# Fitting a minibinder to a flavin reductase-like domain

The binder covered a patch of a flavin reductase-like domain-containing protein from a Phycisphaerae bacterium. That surface combined an arginine-rich helical stretch with loops carrying acidic and hydrophobic side chains. The 63-residue minibinder met it mainly with its first and second helices.

Target sequence: MDRAQRNLDVNASNDSQIDEAISMQLPQGLFLMTAAEGDVRCGFITQWVQQCSRVPFQVSVAIPRGTAIEPVLRDSRSFALCALHADDRVIQRRFKEPLDQQEDPYVGLQCFTDTSGSPILRRGRFYLDCELVGQLAMESDCRIYIGQVLSARILEPVESMNGATVSRNGHSNGHVNGNGHVNGNGHLNAS

Starting binder: MIITKRIAKKMARDLARQAREIAESPEATEREKRWIRQDIETLKEYVRENYSEEDAEEIISLL

Here is the predicted structure of the unmutated complex.
Amino acid sequence: MDRAQRNLDVNASNDSQIDEAISMQLPQGLFLMTAAEGDVRCGFITQWVQQCSRVPFQVSVAIPRGTAIEPVLRDSRSFALCALHADDRVIQRRFKEPLDQQEDPYVGLQCFTDTSGSPILRRGRFYLDCELVGQLAMESDCRIYIGQVLSARILEPVESMNGATVSRNGHSNGHVNGNGHVNGNGHLNAS
Amino acid sequence: MIITKRIAKKMARDLARQAREIAESPEATEREKRWIRQDIETLKEYVRENYSEEDAEEIISLL
Repeated sequence: MDRAQRNLDVNASNDSQIDEAISMQLPQGLFLMTAAEGDVRCGFITQWVQQCSRVPFQVSVAIPRGTAIEPVLRDSRSFALCALHADDRVIQRRFKEPLDQQEDPYVGLQCFTDTSGSPILRRGRFYLDCELVGQLAMESDCRIYIGQVLSARILEPVESMNGATVSRNGHSNGHVNGNGHVNGNGHLNAS
Repeated sequence: MIITKRIAKKMARDLARQAREIAESPEATEREKRWIRQDIETLKEYVRENYSEEDAEEIISLL
């Protein structure tokens, strides 16, 4: 029997694999971070969202430096976090594209706005609509942005809303519903 | 605010592909099937509202 092969060499040489295995054990969400300024609307899929204050209600979001959403959310001083269903692979795929190649990724999606003007997906689990109140630039590949929650709501499944709400689905005004311009009519219209 | 015809056609092709993948997947959930149908209808509504009838028909034909 060869005891020299029991050394930790093989396992120690996998430090990056160990880091990834541990990282998968940390609690991770699934969110679309959204922002809008002027005619620009963008989004970024992120898993690193954490509550960081109870009073006032605040959350932290870590995103890679250089991500296209950063200048938009800093200019608008706001963003939203849409909690996604894990099986919504269409949304996850749409927002994975790096994107100066998408002119407006919210076209064809039912979305609305609440307080901040950031797009909110109708079919998510819940959302946090935030004012940007801080950021951290640290020696890392990410920045952390702090949002104070202006409004939040758990969203009902679309089919559980009655036909009156559905009849306002984008077509009631001759525009595509879900392009995010209906604010404050969200409870019944989910917009 | 209106996306270009090129992007609309790309979106239509992408949705059509995803709809086929979902239809063929034994792991697809009922929500995924409803969402992809809804997304297709929402894009159809958008192109009918914002493009000529001829361009809208061309884009929709990719779905």

All structures and outcomes here were computational predictions, not experimental measurements. Each round changed only the binder and was compared with the best design so far.

## Round 1

The binder received serine in place of Trp35, a second-helix residue that lay against the target's His85, Asp87, Asp88 and Arg123. The calculation disfavored the change. Serine hydrogen-bonded to target Asp88 and touched Val90 in a shifted pose, which apparently did not make up for the ring's broad coverage.

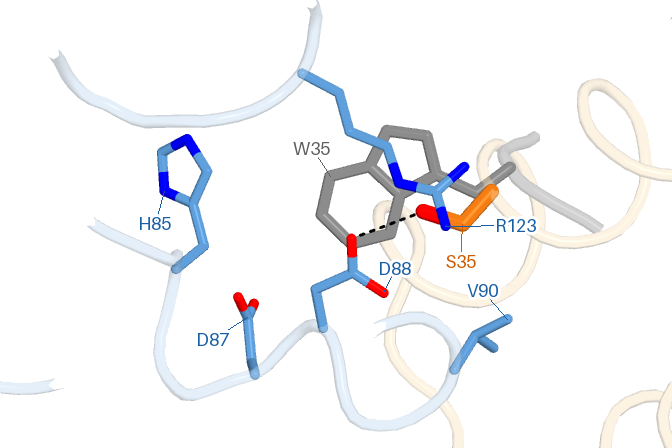
Serine in place of Trp35 near target His85, Asp87, Asp88 and Arg123, with the old side chain gray, the new one orange and target residues blue. Throughout, dashed lines are the polar contacts of just the one model drawn; some don't hold up in repeat predictions, and the text doesn't count them.

## Round 2

Glutamate went in place of Arg31, which, from the second helix, hydrogen-bonded to target His85 and formed a salt bridge with Asp87. This was strongly disfavored, and no reliable binding arrangement emerged. Reversing the charge probably turned attraction to Asp87 into repulsion.

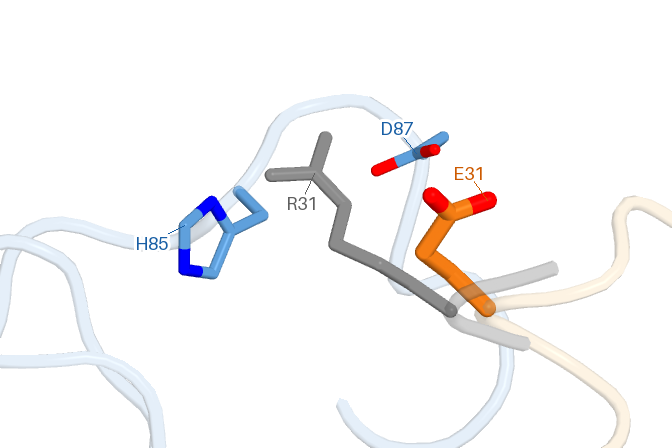
Glutamate in place of Arg31, beside target His85 and Asp87.

## Round 3

This round put arginine in place of Gln18 and valine in place of Ile36. Both old residues touched target Val90, and Gln18, in the first helix, also met Arg93. The pair was disfavored. Arginine kept only Val90, valine had no lasting contact, and binder Glu21 lost its salt bridge to Arg93 as the pose moved. Added positive charge near Arg93 and a shorter hydrophobic side chain may both have hurt.

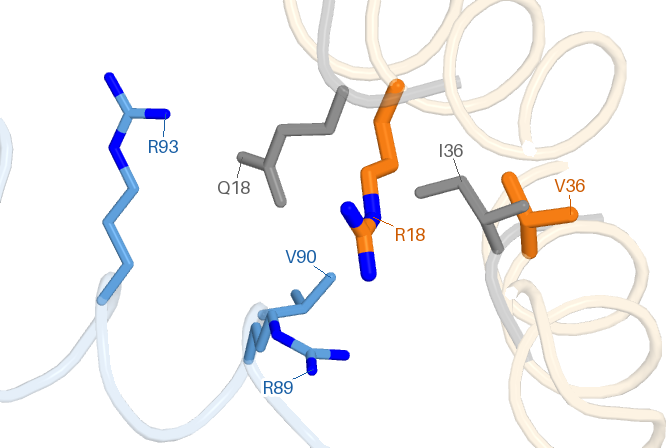
Arginine in place of Gln18 and valine in place of Ile36, near target Arg89, Val90 and Arg93.

## Round 4

Alanine in place of Arg31, the partner of target His85 and Asp87, came with asparagine in place of Glu45, which only grazed target Val176. The calculation strongly disfavored them and could not place the binder with confidence. Losing arginine's salt bridge seemed the likelier cause, though the changes were not separated.

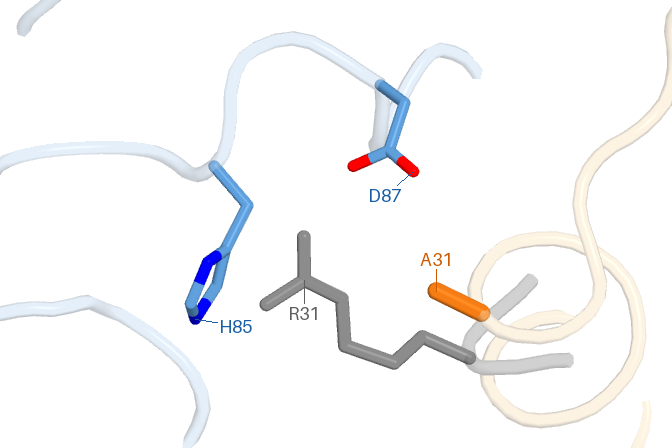
Alanine in place of Arg31, with target His85 and Asp87.

## Round 5

Threonine in place of Arg31 was paired with leucine in place of Tyr46. The arginine had engaged target His85 and Asp87, while the second-helix tyrosine rested on Val107. Strongly disfavored, the variant had no dependable pose. Threonine lacks arginine's reach and charge, but the lost aromatic ring could also have mattered.

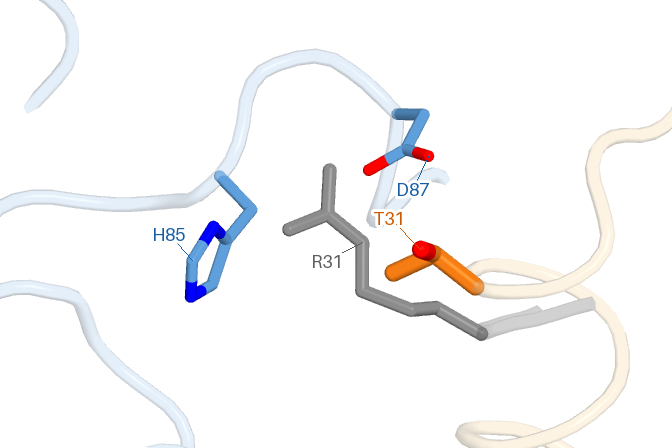
Threonine in place of Arg31, next to target His85 and Asp87.

## Round 6

The changes were alanine in place of Glu21, aspartate in place of Glu32 and glutamine in place of Glu49. Glu21 had paired with target Arg93, Glu32 had paired with Arg89 and touched Asp87, and Glu49 had brushed His171. The calculation strongly disfavored the set, leaving its placement uncertain. Removing one acidic partner of the target's arginines while shortening another was a plausible cause.

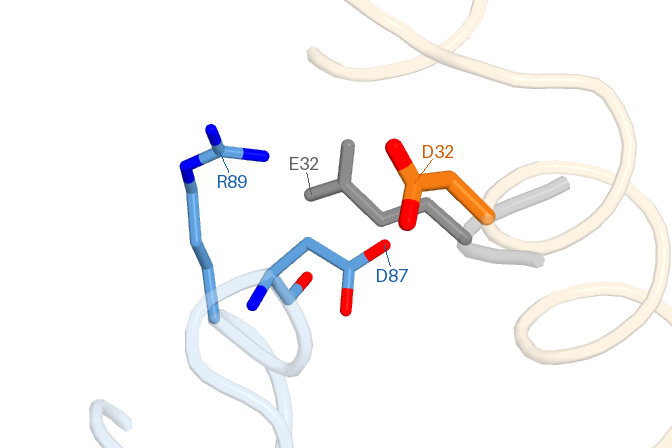
Aspartate in place of Glu32, overlaid on the earlier pose near target Asp87 and Arg89.

## Round 7

The binder took glutamine in place of Glu21, serine in place of Asp39 and lysine in place of Tyr46. The acids had formed salt bridges with target Arg93 and Arg123, respectively, and the tyrosine had covered Val107. This combination was strongly disfavored, with no convincing pose. It neutralized both acids and put a charge at a hydrophobic contact, any of which might have been responsible.

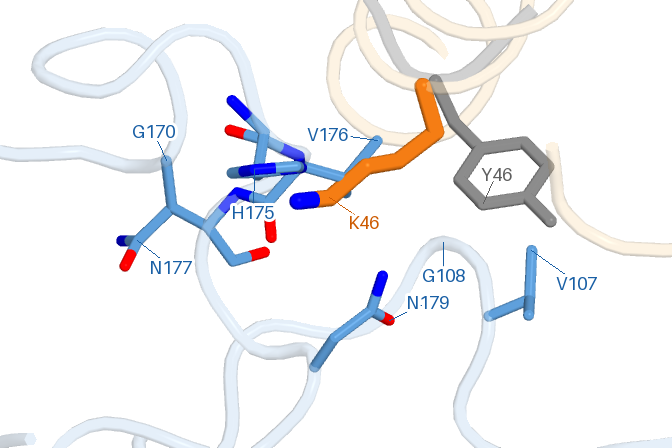
Lysine in place of Tyr46, overlaid on the earlier pose near target Val107 and Gly108.

## Round 8

Lysine in place of Met1 accompanied tryptophan in place of Thr42. The terminal methionine had touched the target's Asp39, and the second-helix threonine sat against its Gly108. The calculation strongly disfavored the pair and found no trustworthy arrangement. Tryptophan may have been too bulky so near the target's backbone, although lysine's part remained unknown.

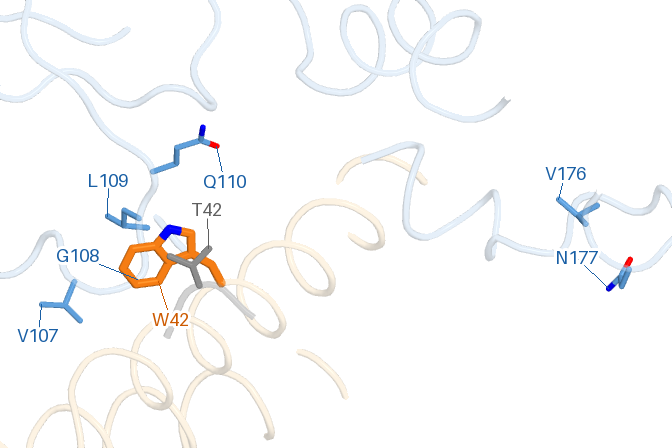
Tryptophan in place of Thr42, near target Val107, Gly108, Leu109 and Gln110.

## Round 9

The second helix received glutamine in place of Glu32 and asparagine in place of Trp35. Glu32 had touched target Asp87 and paired with Arg89, while Trp35 spanned His85, Asp87, Asp88 and Arg123. The calculation favored the pair, which became the best design so far. The pose shifted, with glutamine hydrogen-bonding to the backbone of Asp87, asparagine resting on Arg123, and binder Arg31 gaining a salt bridge to target Glu156. Neutral amides may have suited this acidic loop, but neither change could be credited alone.

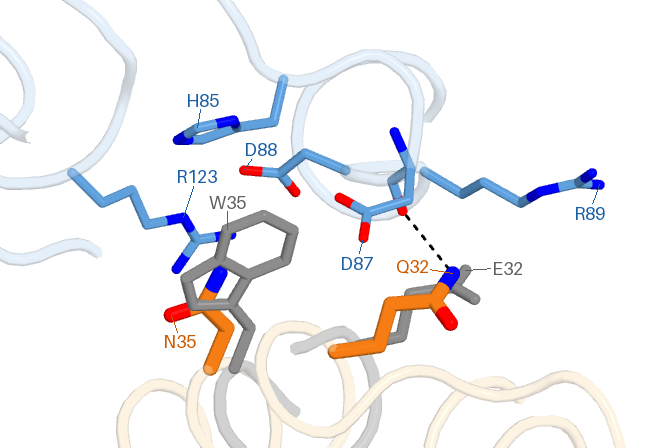
Glutamine in place of Glu32 and asparagine in place of Trp35, near target Asp87, Arg89 and Arg123.

## Round 10

The first helix took phenylalanine in place of Met11, which had leaned on target Val107. This change was favored and carried forward. The ring packed against target Arg94, Leu99 and Pro105, and binder Thr4 gained hydrogen bonds to target Glu103. A rigid aromatic side chain probably fitted the nonpolar parts of this surface better than flexible methionine.

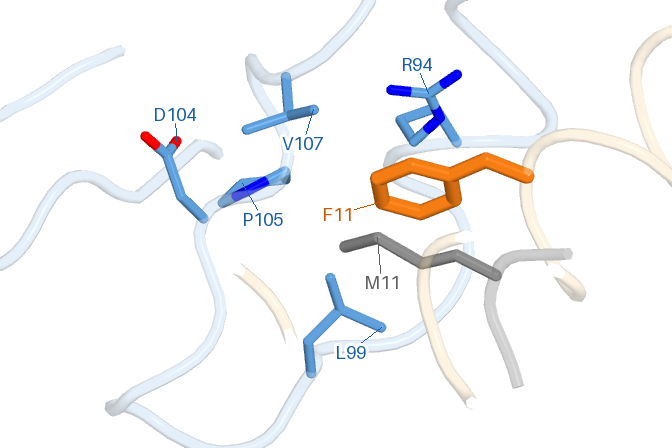
Phenylalanine in place of Met11, among target Arg94, Leu99, Pro105 and Val107.

## Round 11

This round combined tryptophan in place of Phe11, glutamine in place of Arg31 and glutamate in place of Thr42. Phe11 had contacted target Arg94, Leu99 and Pro105; Arg31 had engaged His85, Asp87 and Glu156; Thr42 had touched Gly108. The result was strongly disfavored and could not be positioned reliably. Every variant lacking Arg31 had fared this way, so the round said little about the other changes.

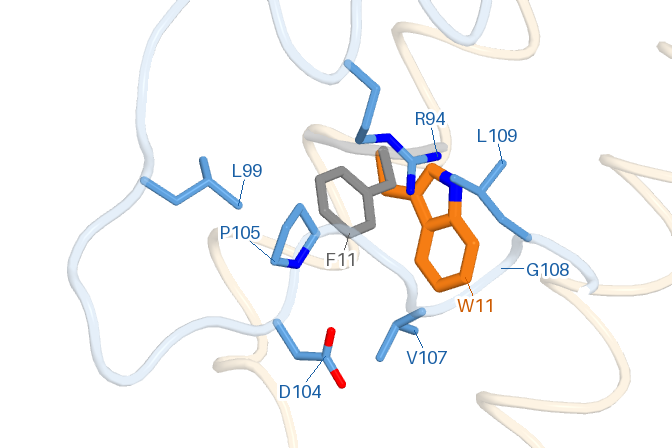
Tryptophan in place of Phe11, overlaid on the earlier pose near target Arg94, Leu99 and Pro105.

## Round 12

The binder received proline in place of Thr4, alanine in place of Leu15 and glutamate in place of Gln32. The old residues had, respectively, hydrogen-bonded to target Glu103, touched Val90 and hydrogen-bonded to Asp87's backbone. The calculation was essentially indifferent, so the best design so far stayed. Proline and alanine made no lasting contacts, while glutamate regained the Arg89 salt bridge but sat near the like-charged Asp87. Gains and losses may have cancelled.

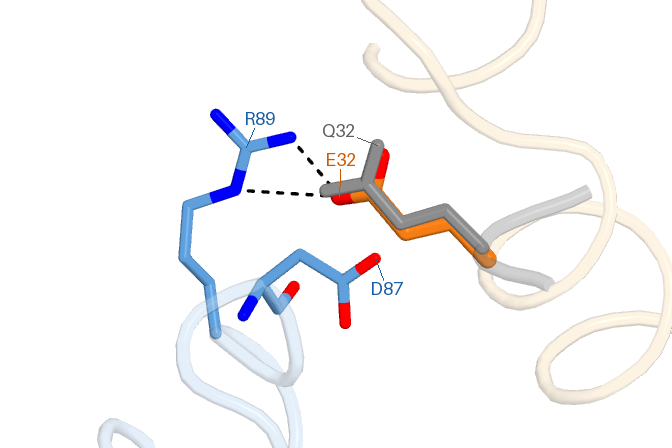
Glutamate in place of Gln32, beside target Asp87 and Arg89.

## Round 13

Serine in place of Met1 came with aspartate in place of Gln18 and asparagine in place of Gln38. Met1 had touched target Asp39 and Gln102, Gln18 had met Arg89 and Val90 and hydrogen-bonded to Arg93, and Gln38 had hydrogen-bonded to Gln110. Favored by the calculation, all three changes were kept. Aspartate retained Val90 and formed a salt bridge with Arg93, whereas serine and asparagine hardly reached the target. The new charge pair was the likeliest benefit, though it was not tested alone.

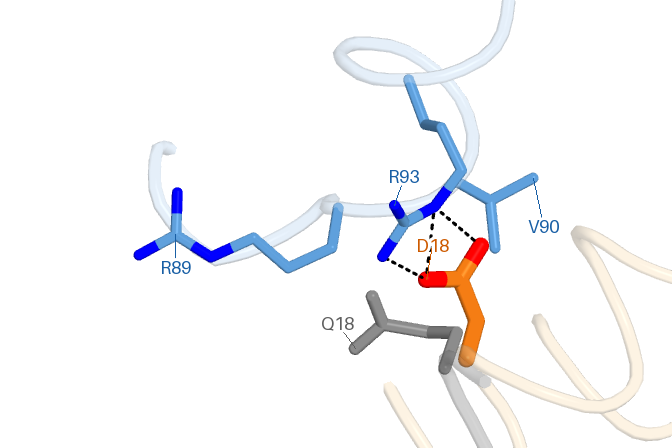
Aspartate in place of Gln18, near target Arg89, Val90 and Arg93.

## Round 14

Next came serine in place of Ile3, aspartate in place of Ile7 and methionine in place of Leu43. Ile3, in the opening loop, had packed against target Asp104 and Val107; Ile7, in the first helix, against Leu99 and Glu103; Leu43 had skimmed Val107 and Gly108. The calculation strongly disfavored the set. Methionine made fuller contact, but serine scarcely touched the target and aspartate lay near Glu103. Lost hydrophobic packing and charge repulsion probably outweighed any gain.

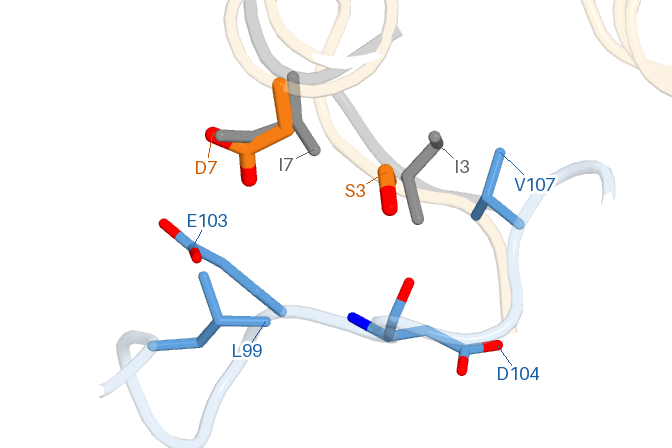
Serine in place of Ile3 and aspartate in place of Ile7, near target Leu99, Glu103, Asp104 and Val107.

## Round 15

Glutamate in place of Thr4 was joined by tyrosine in place of Arg17. Thr4 had hydrogen-bonded to target Glu103, and Arg17 had lain against the like-charged Arg93. These changes were disfavored. Tyrosine still touched Arg93, but glutamate had no stable contact and binder Glu21 lost its salt bridge to Arg93. Those losses may have exceeded any relief from repulsion.

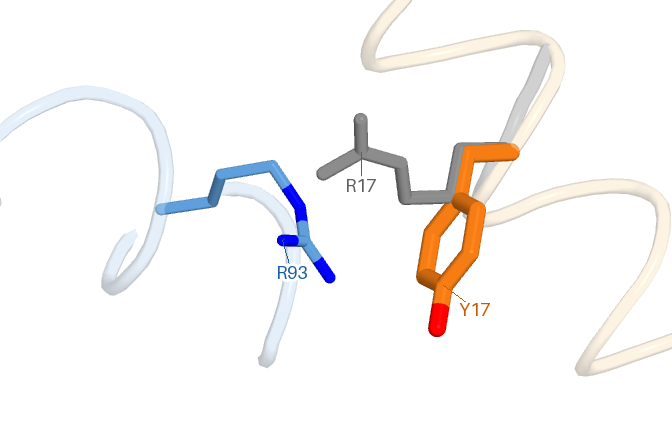
Tyrosine in place of Arg17, beside target Arg93.

## Round 16

The changes were valine in place of Phe11, which packed against target Arg94, Leu99 and Pro105, and leucine in place of Gln32, which hydrogen-bonded to Asp87's backbone. The pair was strongly disfavored. Both new residues only brushed the target in a displaced pose. Valine was probably too short to replace the ring, and leucine's side chain could not hydrogen-bond.

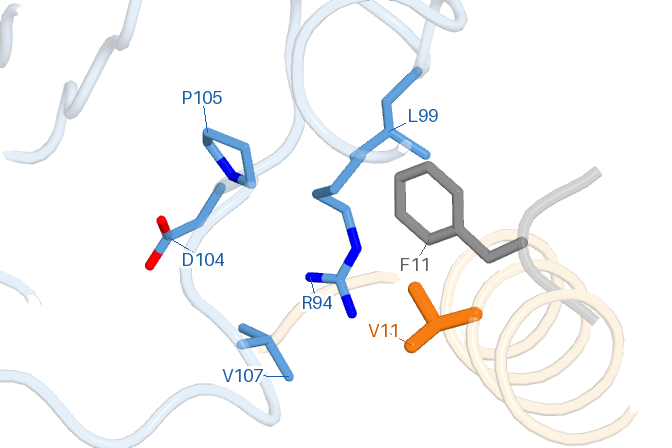
Valine in place of Phe11, near target Arg94, Leu99, Pro105 and Val107.

## Round 17

The binder took arginine in place of Ile7, tyrosine in place of Arg34 and aspartate in place of Asn35. Ile7 had touched target Leu99 and Glu103, Arg34 had no persistent partner, and Asn35 had rested on Arg123. The calculation disfavored the combination. Arginine paired with target Asp100, tyrosine touched Val158, and aspartate paired with Arg123 but approached Asp88. That repulsion, with binder Phe11 losing Leu99 and Pro105, may have outweighed the new salt bridges.

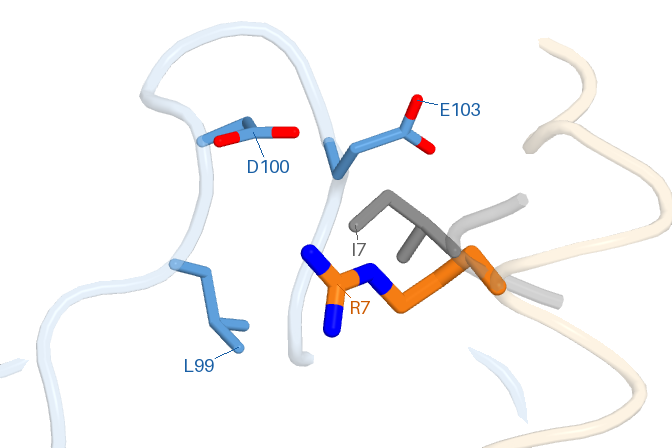
Arginine in place of Ile7, near target Leu99, Asp100 and Glu103.

## Round 18

This round brought histidine in place of Ile3, arginine in place of Ile7 and glutamate in place of Asp14. Ile3 had contacted target Asp104 and Val107, Ile7 had met Leu99 and Glu103, and Asp14 had touched Arg93. Together the changes were strongly disfavored. Glutamate kept Arg93, while histidine touched Glu103, arginine paired with it, and binder Thr4 lost its hold there. The salt bridge apparently could not replace the isoleucines' packing and threonine's hydrogen bonds.

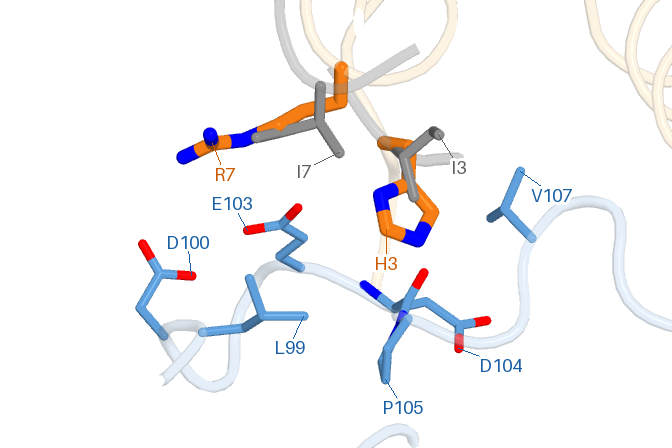
Histidine in place of Ile3 and arginine in place of Ile7, near target Leu99, Glu103, Asp104 and Val107.

## The resulting design

The best design overall came from round 13 and carried Ser1, Phe11, Asp18, Gln32, Asn35 and Asn38. The calculation strongly favored it over the start and modelled its interface with confidence.

Final binder: SIITKRIAKKFARDLARDAREIAESPEATERQKRNIRNDIETLKEYVRENYSEEDAEEIISLL

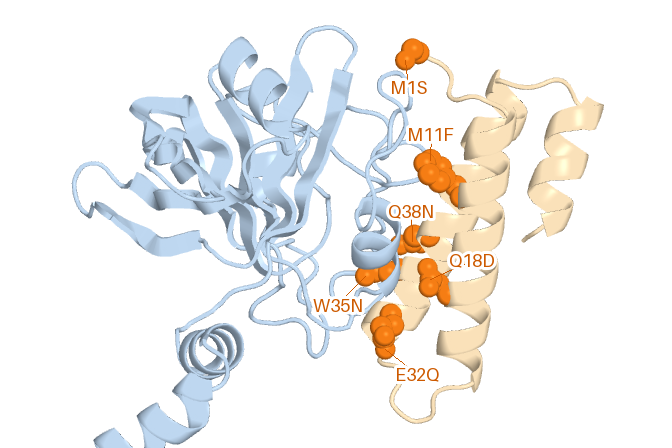
The whole final complex, with the target pale blue, the binder pale orange and side chains that differ from the start as orange spheres.

## What this target wants from a binder

The predictions favored phenylalanine at binder position 11, against target Arg94, Leu99 and Pro105, and arginine at 31, facing His85 and Asp87. These had the clearest support, because each position was tested alone.

Combined changes suggested the rest. The predictions favored acids at binder positions 18 and 21 for target Arg93 and at 39 for Arg123, with neutral amides at 32 and 35 beside the Asp87 loop. Along the target's Leu99 to Gly108 stretch, they favored hydrophobic Ile3 and Ile7, a compact Thr42 and an aromatic Tyr46 on the binder.

Changes to avoid, on these predictions, included replacing binder Arg31, shrinking Phe11, putting positive charge at 18, and trading the isoleucines for polar or charged residues, even when that added a salt bridge.